The target was the flagellar protein FliT from Pseudomonadota: MTTSARTGPKWTQDQAIAYEAALEAINDVIAGYSEQIAMEQQRPTQSASRIEWLEMRTDQATAIMDSLNVTDTDNVRQVLTEYSAIVRARDAAEAVRIAA

The starting antibody Fv, numbered sequentially along each chain, was: VH: QVQLVQSGAEVKKPGASVKVSCKAFGYISILDVIHWVRQAPGQGLEWVGWIDTYIGNTNYAQKFQGRVTMTRDTSISTAYMELSRLRSDDTAVYYCARNAVLHEDLPYFDYWGQGTMVTVSS VL: DIQMTQSPSSVSASVGDRVTIACRASQSIYSYLNWYQQRPGKAPQLLIYAASSLQSGVPSRFSGSGSGTDFTLTINSLQPEDFATYYCQQEDDVPYTFGGGTKLEIK

All structures and outcomes described here were computed, and none was measured in an experiment.

The first variant combined heavy-chain L31F and N57Y, and it came out level with the starting design in the prediction. In CDR-H1, L31 had rested against FliT Q60, Y83 and I86 and made a backbone hydrogen bond to FliT R57. The phenylalanine lost that bond but spread its packing to FliT R57, I64 and E82. In CDR-H2, Y57 settled against FliT M56, which the asparagine had only grazed. Some packing by heavy-chain I55 and D105 was lost, perhaps offsetting these gains. The starting design remained the current lead.

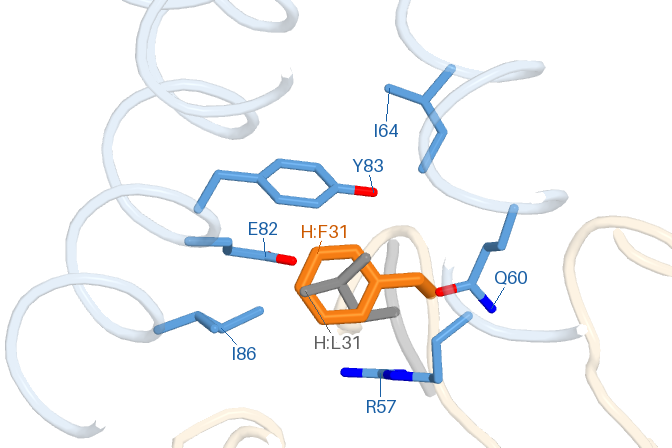
Heavy-chain L31F, with the old side chain in gray, the new one in orange, and FliT R57, Q60, I64, E82, Y83 and I86 in blue. The close-ups each come from a single predicted structure, whose polar contacts are dashed; the text follows the consensus of the predictions, so the two can differ.

Heavy-chain L106D, in CDR-H3, was computed to be neutral and was not kept. The leucine had made only glancing contact with FliT R50, whereas the aspartate formed a salt bridge with it. A surface charge pair often gains little more than it costs in lost hydration, which may have been the case here.

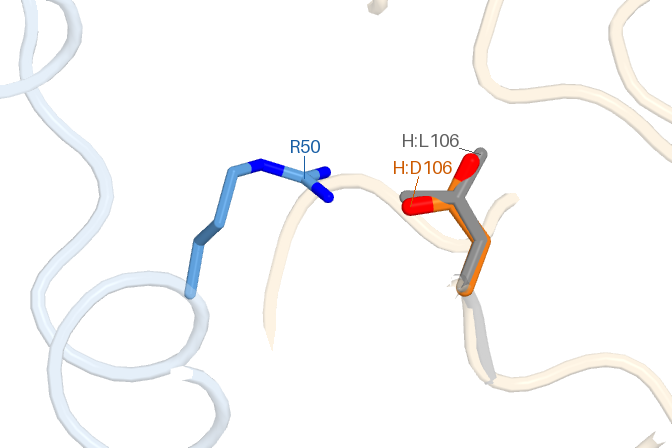
Heavy-chain L106D beside FliT R50.

With heavy-chain Y27S, the antibody was less likely to bind, by the model. The CDR-H1 tyrosine had both lain against FliT E82 and hydrogen-bonded to it, while the serine had no lasting contact with the target. Although it also carries a hydroxyl, serine was probably too small to fill the space left by the ring. The current lead kept its tyrosine.

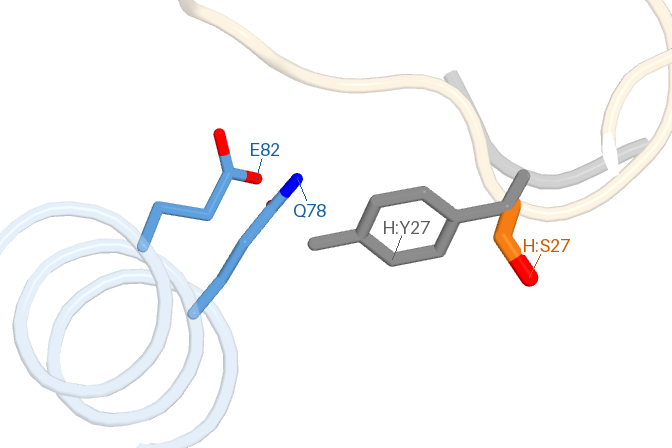
Heavy-chain Y27S, shown with FliT Q78 and E82.

A variant pairing heavy-chain P107Y with light-chain Y32E came out behind the current lead in the prediction. Heavy-chain Y107 kept the proline's contact with FliT W53 and also reached FliT R50. Light-chain Y32 had leaned on that arginine and hydrogen-bonded to FliT R43; the glutamate formed a salt bridge with R43 but sat near the like charge of FliT E40. Heavy-chain D105 also lost its hold on FliT Y33. Either charge repulsion or a CDR-H3 disturbed by the larger ring could account for the result, and both edits were dropped.

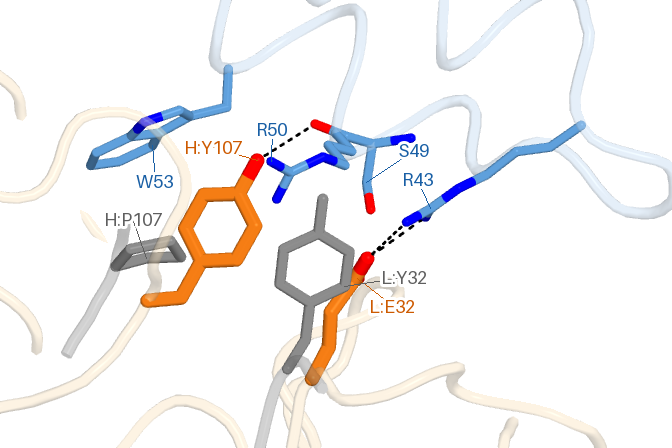
Light-chain Y32E and heavy-chain P107Y among FliT R43, S49, R50 and W53.

Heavy-chain L106T made no appreciable difference to the prediction. The threonine brushed FliT W53 where the leucine had brushed FliT R50, and light-chain D92 gained a backbone hydrogen bond to that arginine. Neither side chain at heavy-chain position 106 engaged the target closely, and the current lead was unchanged.

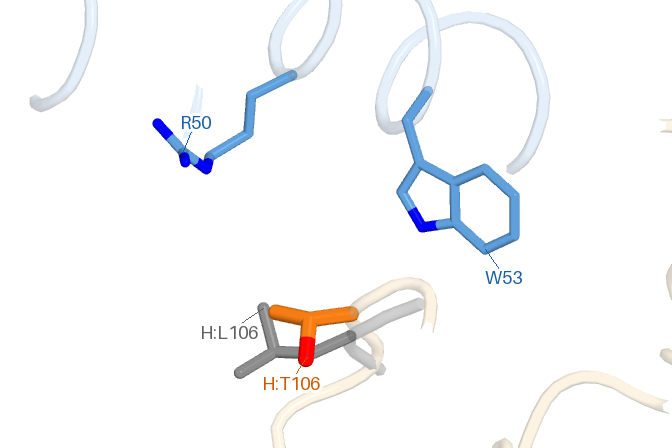
Heavy-chain L106T near FliT R50 and W53.

The model rated heavy-chain V101E about as likely to bind as the current lead, so it was set aside. The CDR-H3 valine had made a hydrophobic contact with FliT I86, and the glutamate found no steady partner. That contact appeared dispensable, possibly because heavy-chain L31 also covered the same isoleucine.

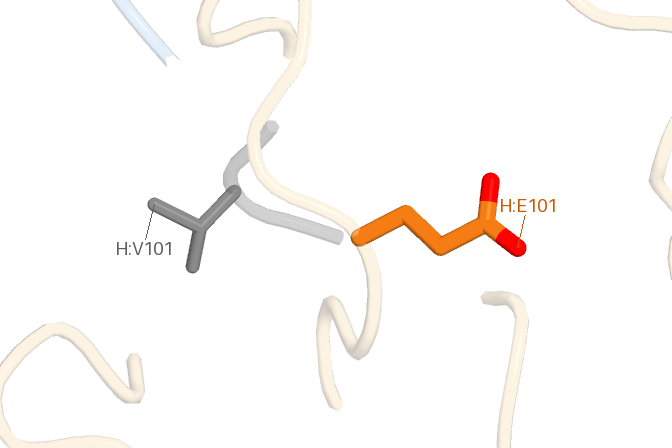
Heavy-chain V101E, with the old binder laid onto the new pose and no FliT residue close enough to be drawn.

Heavy-chain I55V was computed to be favorable. The CDR-H2 isoleucine had pressed against a helical stretch of FliT at D59, Q60 and A63, and the valine, shorter by a methyl group, only skimmed those residues. No new contact explained the gain, although a smaller hydrophobic group may sit more easily against this largely polar patch. This variant became the current lead.

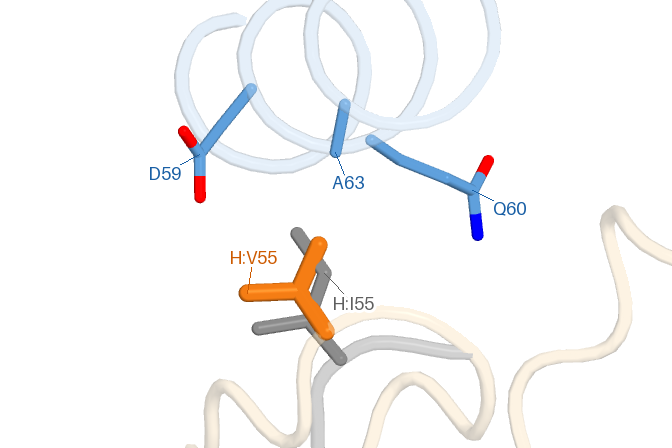
Heavy-chain I55V facing FliT D59, Q60 and A63.

Made together on that background, heavy-chain L31R and D105E came out ahead in the prediction. R31 preserved the leucine's packing against FliT Y83 and I86 and its backbone hydrogen bond to FliT R57. It added a hydrogen bond to FliT Y33 and a backbone one to FliT Q60, despite lying near the positive charge of R57. Arginine may suit this mixed surface because its long stem can pack while its tip reaches polar groups.

In CDR-H3, E105 gave up the aspartate's salt bridge with FliT R57, lay against FliT Q36, and made its backbone hydrogen bond to FliT R50 in place of W53. Elsewhere, hydrogen bonds appeared from heavy-chain D52 to FliT Q60 and from light-chain Y32 to FliT R43. This variant could not apportion the gain between the edits, and both passed into the current lead.

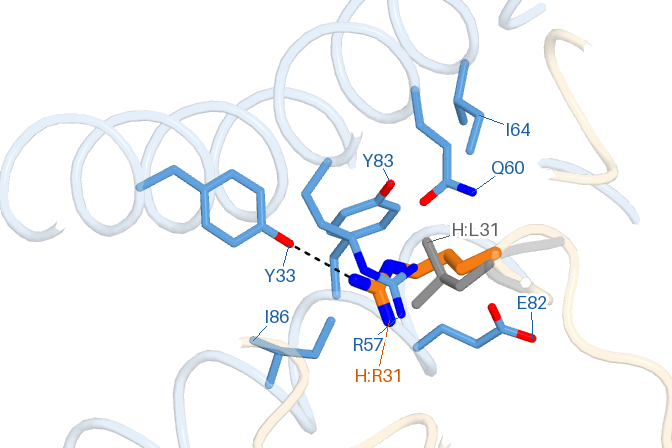
Heavy-chain L31R surrounded by FliT Y33, R57, Q60, I64, E82, Y83 and I86.

Heavy-chain Y27F left the prediction essentially where it was and was not adopted. Removing the hydroxyl cost the hydrogen bond to FliT E82, and the ring retained only slight contact with that residue. Since serine had been computed to be unfavorable here, the aromatic ring seemed to matter more than the hydrogen bond, perhaps by supporting the shape of CDR-H1.

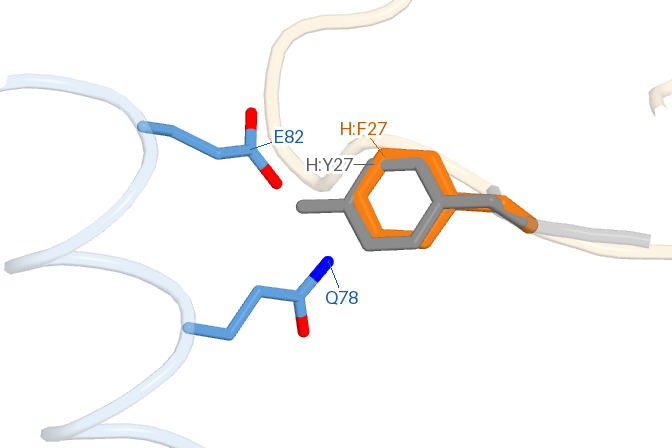
Heavy-chain Y27F alongside FliT Q78 and E82.

The combination of heavy-chain L106N and light-chain Y30N was computed to be on a par with the current lead. Heavy-chain N106 lost the leucine's marginal contact with FliT R50. In CDR-L1, N30 only grazed FliT R43, against which the tyrosine had rested. Neither original contact appeared to carry much of the interface, and neither edit was carried forward.

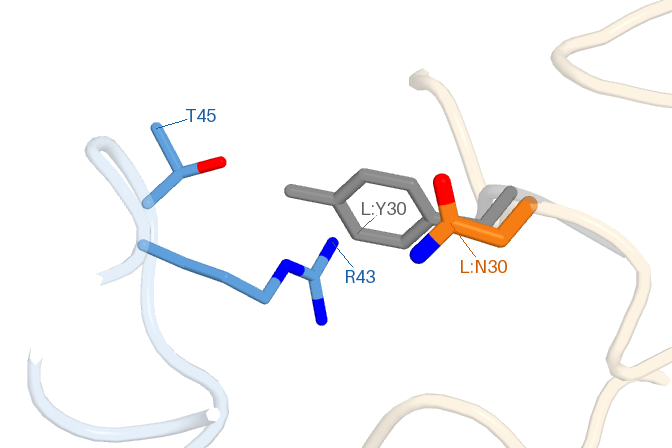
Light-chain Y30N with FliT R43 and T45.

Heavy-chain R31Y was computed to be unfavorable. The tyrosine kept the backbone hydrogen bonds to FliT R57 and Q60 and lay against FliT E82 and I86, but it lacked the arginine's hydrogen bond to FliT Y33 and its contact with FliT Y83. Light-chain Y32 also lost its bond to FliT R43. Extra packing by heavy-chain I30, D52 and V55 did not compensate, nor did removing a like charge from beside FliT R57. This suggested that the flexible, charged arginine contributed in its own right, and it stayed in the current lead.

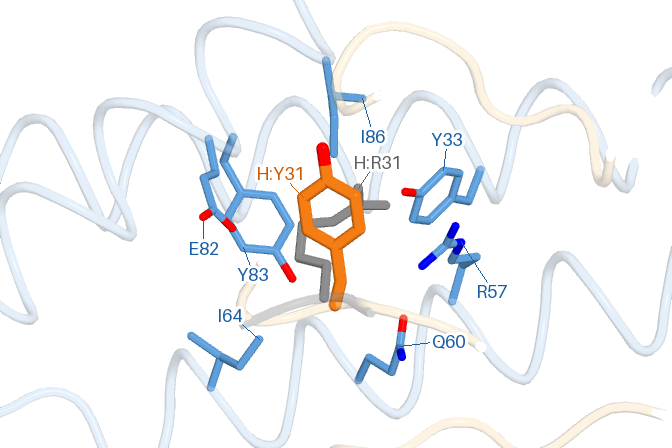
Heavy-chain R31Y amid FliT Y33, R57, Q60, I64, E82, Y83 and I86.

By the model, heavy-chain E104P made the antibody more likely to bind. In the current lead, this CDR-H3 glutamate had been nestled against FliT Y33, R57 and I86, with a hydrogen bond to Y33 and a backbone hydrogen bond to FliT W53. The proline kept all of this except the bond to Y33, and it added a backbone bond to R57.

Nearby, heavy-chain R31 exchanged its own bond to FliT Y33 for a salt bridge with FliT E82, and heavy-chain H103 met FliT A89. Backbone bonds from heavy-chain I30 to FliT E82 and from light-chain E91 to FliT R50 were lost. Proline may have helped by stiffening the loop and presenting a nonpolar ring to a partly hydrophobic site. The edit joined the current lead.

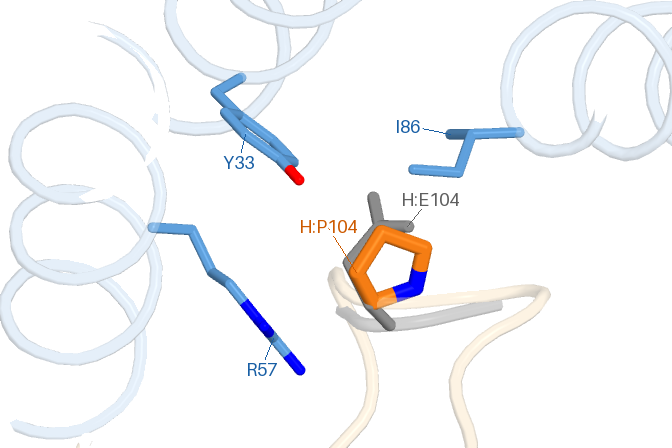
Heavy-chain E104P against FliT Y33, R57 and I86.

Light-chain Y32R came out neither ahead nor behind in the prediction. The tyrosine had by now been hydrogen-bonded to FliT R50 as well as lying along it. The arginine kept the packing and formed a salt bridge with FliT E40, but it brought positive charge close to FliT R43 and R50. Among other shifts, light-chain E91 gained a salt bridge with R50, and light-chain D93 lost its hydrogen bond to FliT S47. Attraction and repulsion plausibly cancelled on this patch of mixed charge, and the tyrosine was retained.

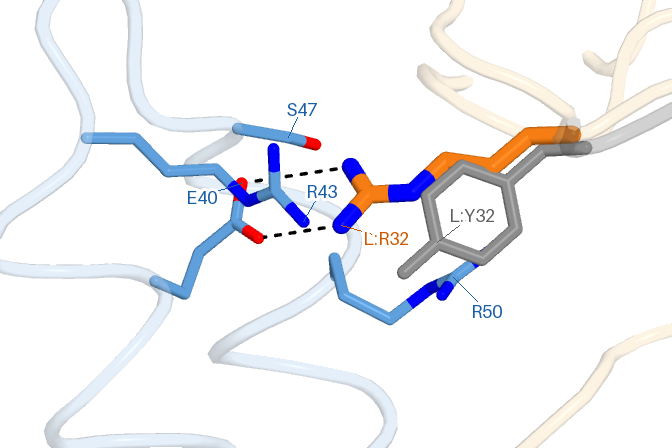
Light-chain Y32R among FliT E40, R43, S47 and R50.

For heavy-chain D52L, the computed effect was negligible. Like the aspartate, the CDR-H2 leucine sat against FliT M56 and Q60, but its side chain could not hydrogen-bond to Q60. Heavy-chain N59 and light-chain Y32 lost hydrogen bonds too, while light-chain E91 and D92 gained polar contacts with FliT R50. Packing alone may have been enough at this position, or the distant changes may have balanced the loss. The edit was not kept.

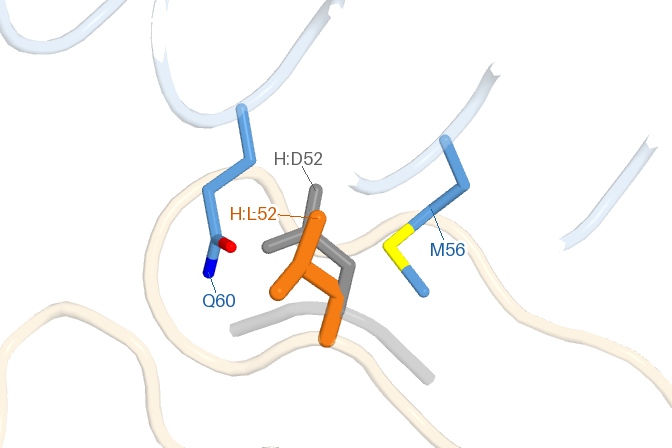
Heavy-chain D52L next to FliT M56 and Q60.

A variant carrying light-chain Y30W was no more or less likely to bind, by the model, and did not replace the current lead. The tryptophan rested against FliT R43 much as the tyrosine had. Taken with the earlier asparagine variant, this suggested that side-chain size mattered little here.

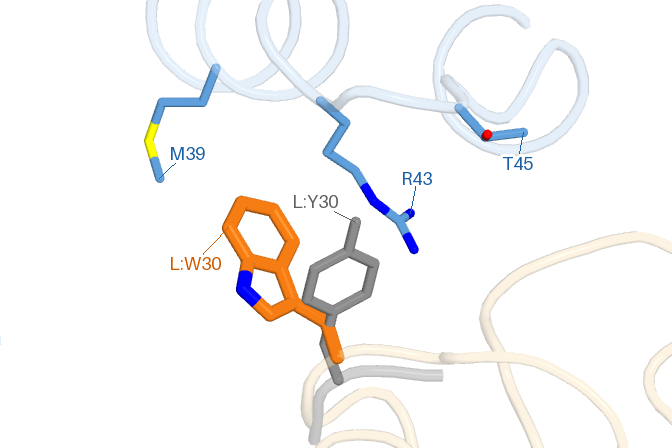
Light-chain Y30W near FliT M39, R43 and T45.

Heavy-chain P107I tied with the current lead in the prediction, and the proline stayed. The isoleucine maintained the contact with FliT W53, while FliT R50 lost its hydrogen bond to light-chain Y32 and gained a salt bridge and a backbone bond with light-chain E91. A moderately sized nonpolar side chain seemed sufficient here, even without proline's rigidity.

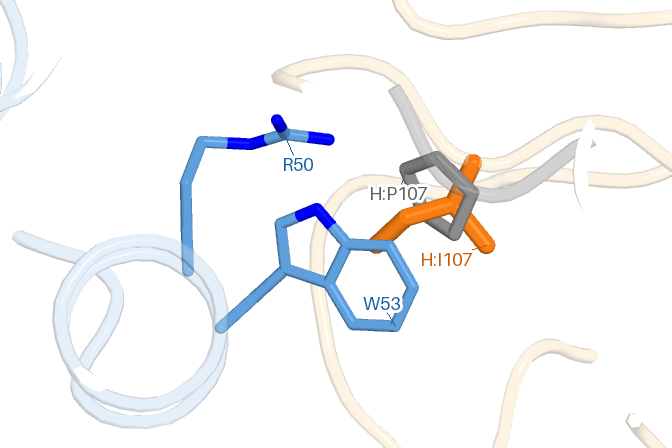
Heavy-chain P107I beside FliT R50 and W53.

Heavy-chain I30L was computed to be neutral and was left out. Both isomers made hydrophobic contact from CDR-H1 to FliT I64, so the position of the side-chain branch appeared unimportant.

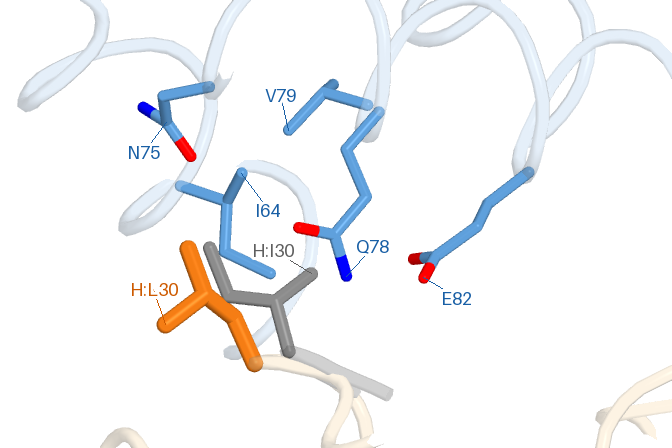
Heavy-chain I30L with FliT I64, N75, Q78, V79 and E82.

With heavy-chain S29T, the prediction also held steady, and the current lead stood. The threonine reproduced the serine's hydrogen bond to FliT E82, and its extra methyl group added no contact.

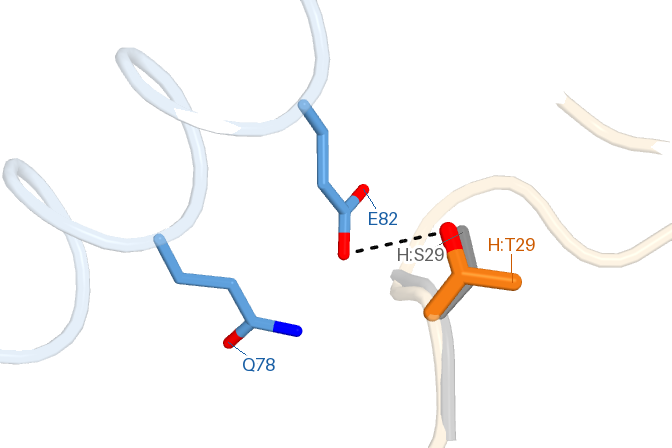
Heavy-chain S29T facing FliT Q78 and E82.

The best design overall carried heavy-chain L31R, I55V, E104P and D105E with an unchanged light chain. It came out far ahead of the starting design in the prediction, and its interface was modelled with confidence. Its sequence was: VH: QVQLVQSGAEVKKPGASVKVSCKAFGYISIRDVIHWVRQAPGQGLEWVGWIDTYVGNTNYAQKFQGRVTMTRDTSISTAYMELSRLRSDDTAVYYCARNAVLHPELPYFDYWGQGTMVTVSS VL: DIQMTQSPSSVSASVGDRVTIACRASQSIYSYLNWYQQRPGKAPQLLIYAASSLQSGVPSRFSGSGSGTDFTLTINSLQPEDFATYYCQQEDDVPYTFGGGTKLEIK

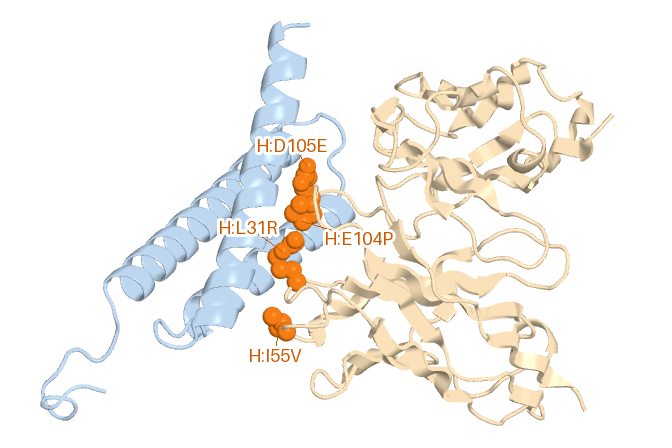
The whole final complex, with FliT in pale blue, the antibody in pale orange and the side chains that differ from the start as orange spheres.

Taken together, the predictions favored a binder that covered the FliT helices with its heavy chain. Heavy-chain V33, H35, W50, N99 and P107 gathered around FliT W53, with V33, W50 and D52 also covering FliT M56. Heavy-chain Y54 lay over FliT A63 and I64 and hydrogen-bonded to S67. Light-chain Y32 met FliT R50, and light-chain D92, D93 and V94 supplied hydrogen bonds around FliT S47 and S49. Most of these antibody positions were never varied, so their importance was inferred from the modelled structure alone.

The clearest predicted preferences were all in the heavy chain. Position 31 favored arginine, which could lie along FliT Y83 and I86 while pairing with E82. Position 104 favored proline over glutamate against FliT Y33, R57 and I86, position 55 favored valine over the larger isoleucine, and position 27 called for an aromatic ring. Glutamate at 105 belonged to the best design but was never tested alone. Either of the small hydroxyl residues served at 29, isoleucine or leucine at 30, and proline or isoleucine at 107.

The predictions argued against serine at heavy-chain 27, tyrosine in place of arginine at heavy-chain 31, and the pairing of heavy-chain P107Y with light-chain Y32E. They were indifferent to the edits tried at heavy-chain 52, 101 and 106 and light-chain 30. New salt bridges to the mixed charges of FliT E40, R43 and R50 brought no predicted gain in binding; what the model favored was a well-fitted set of heavy-chain loops against the helical face.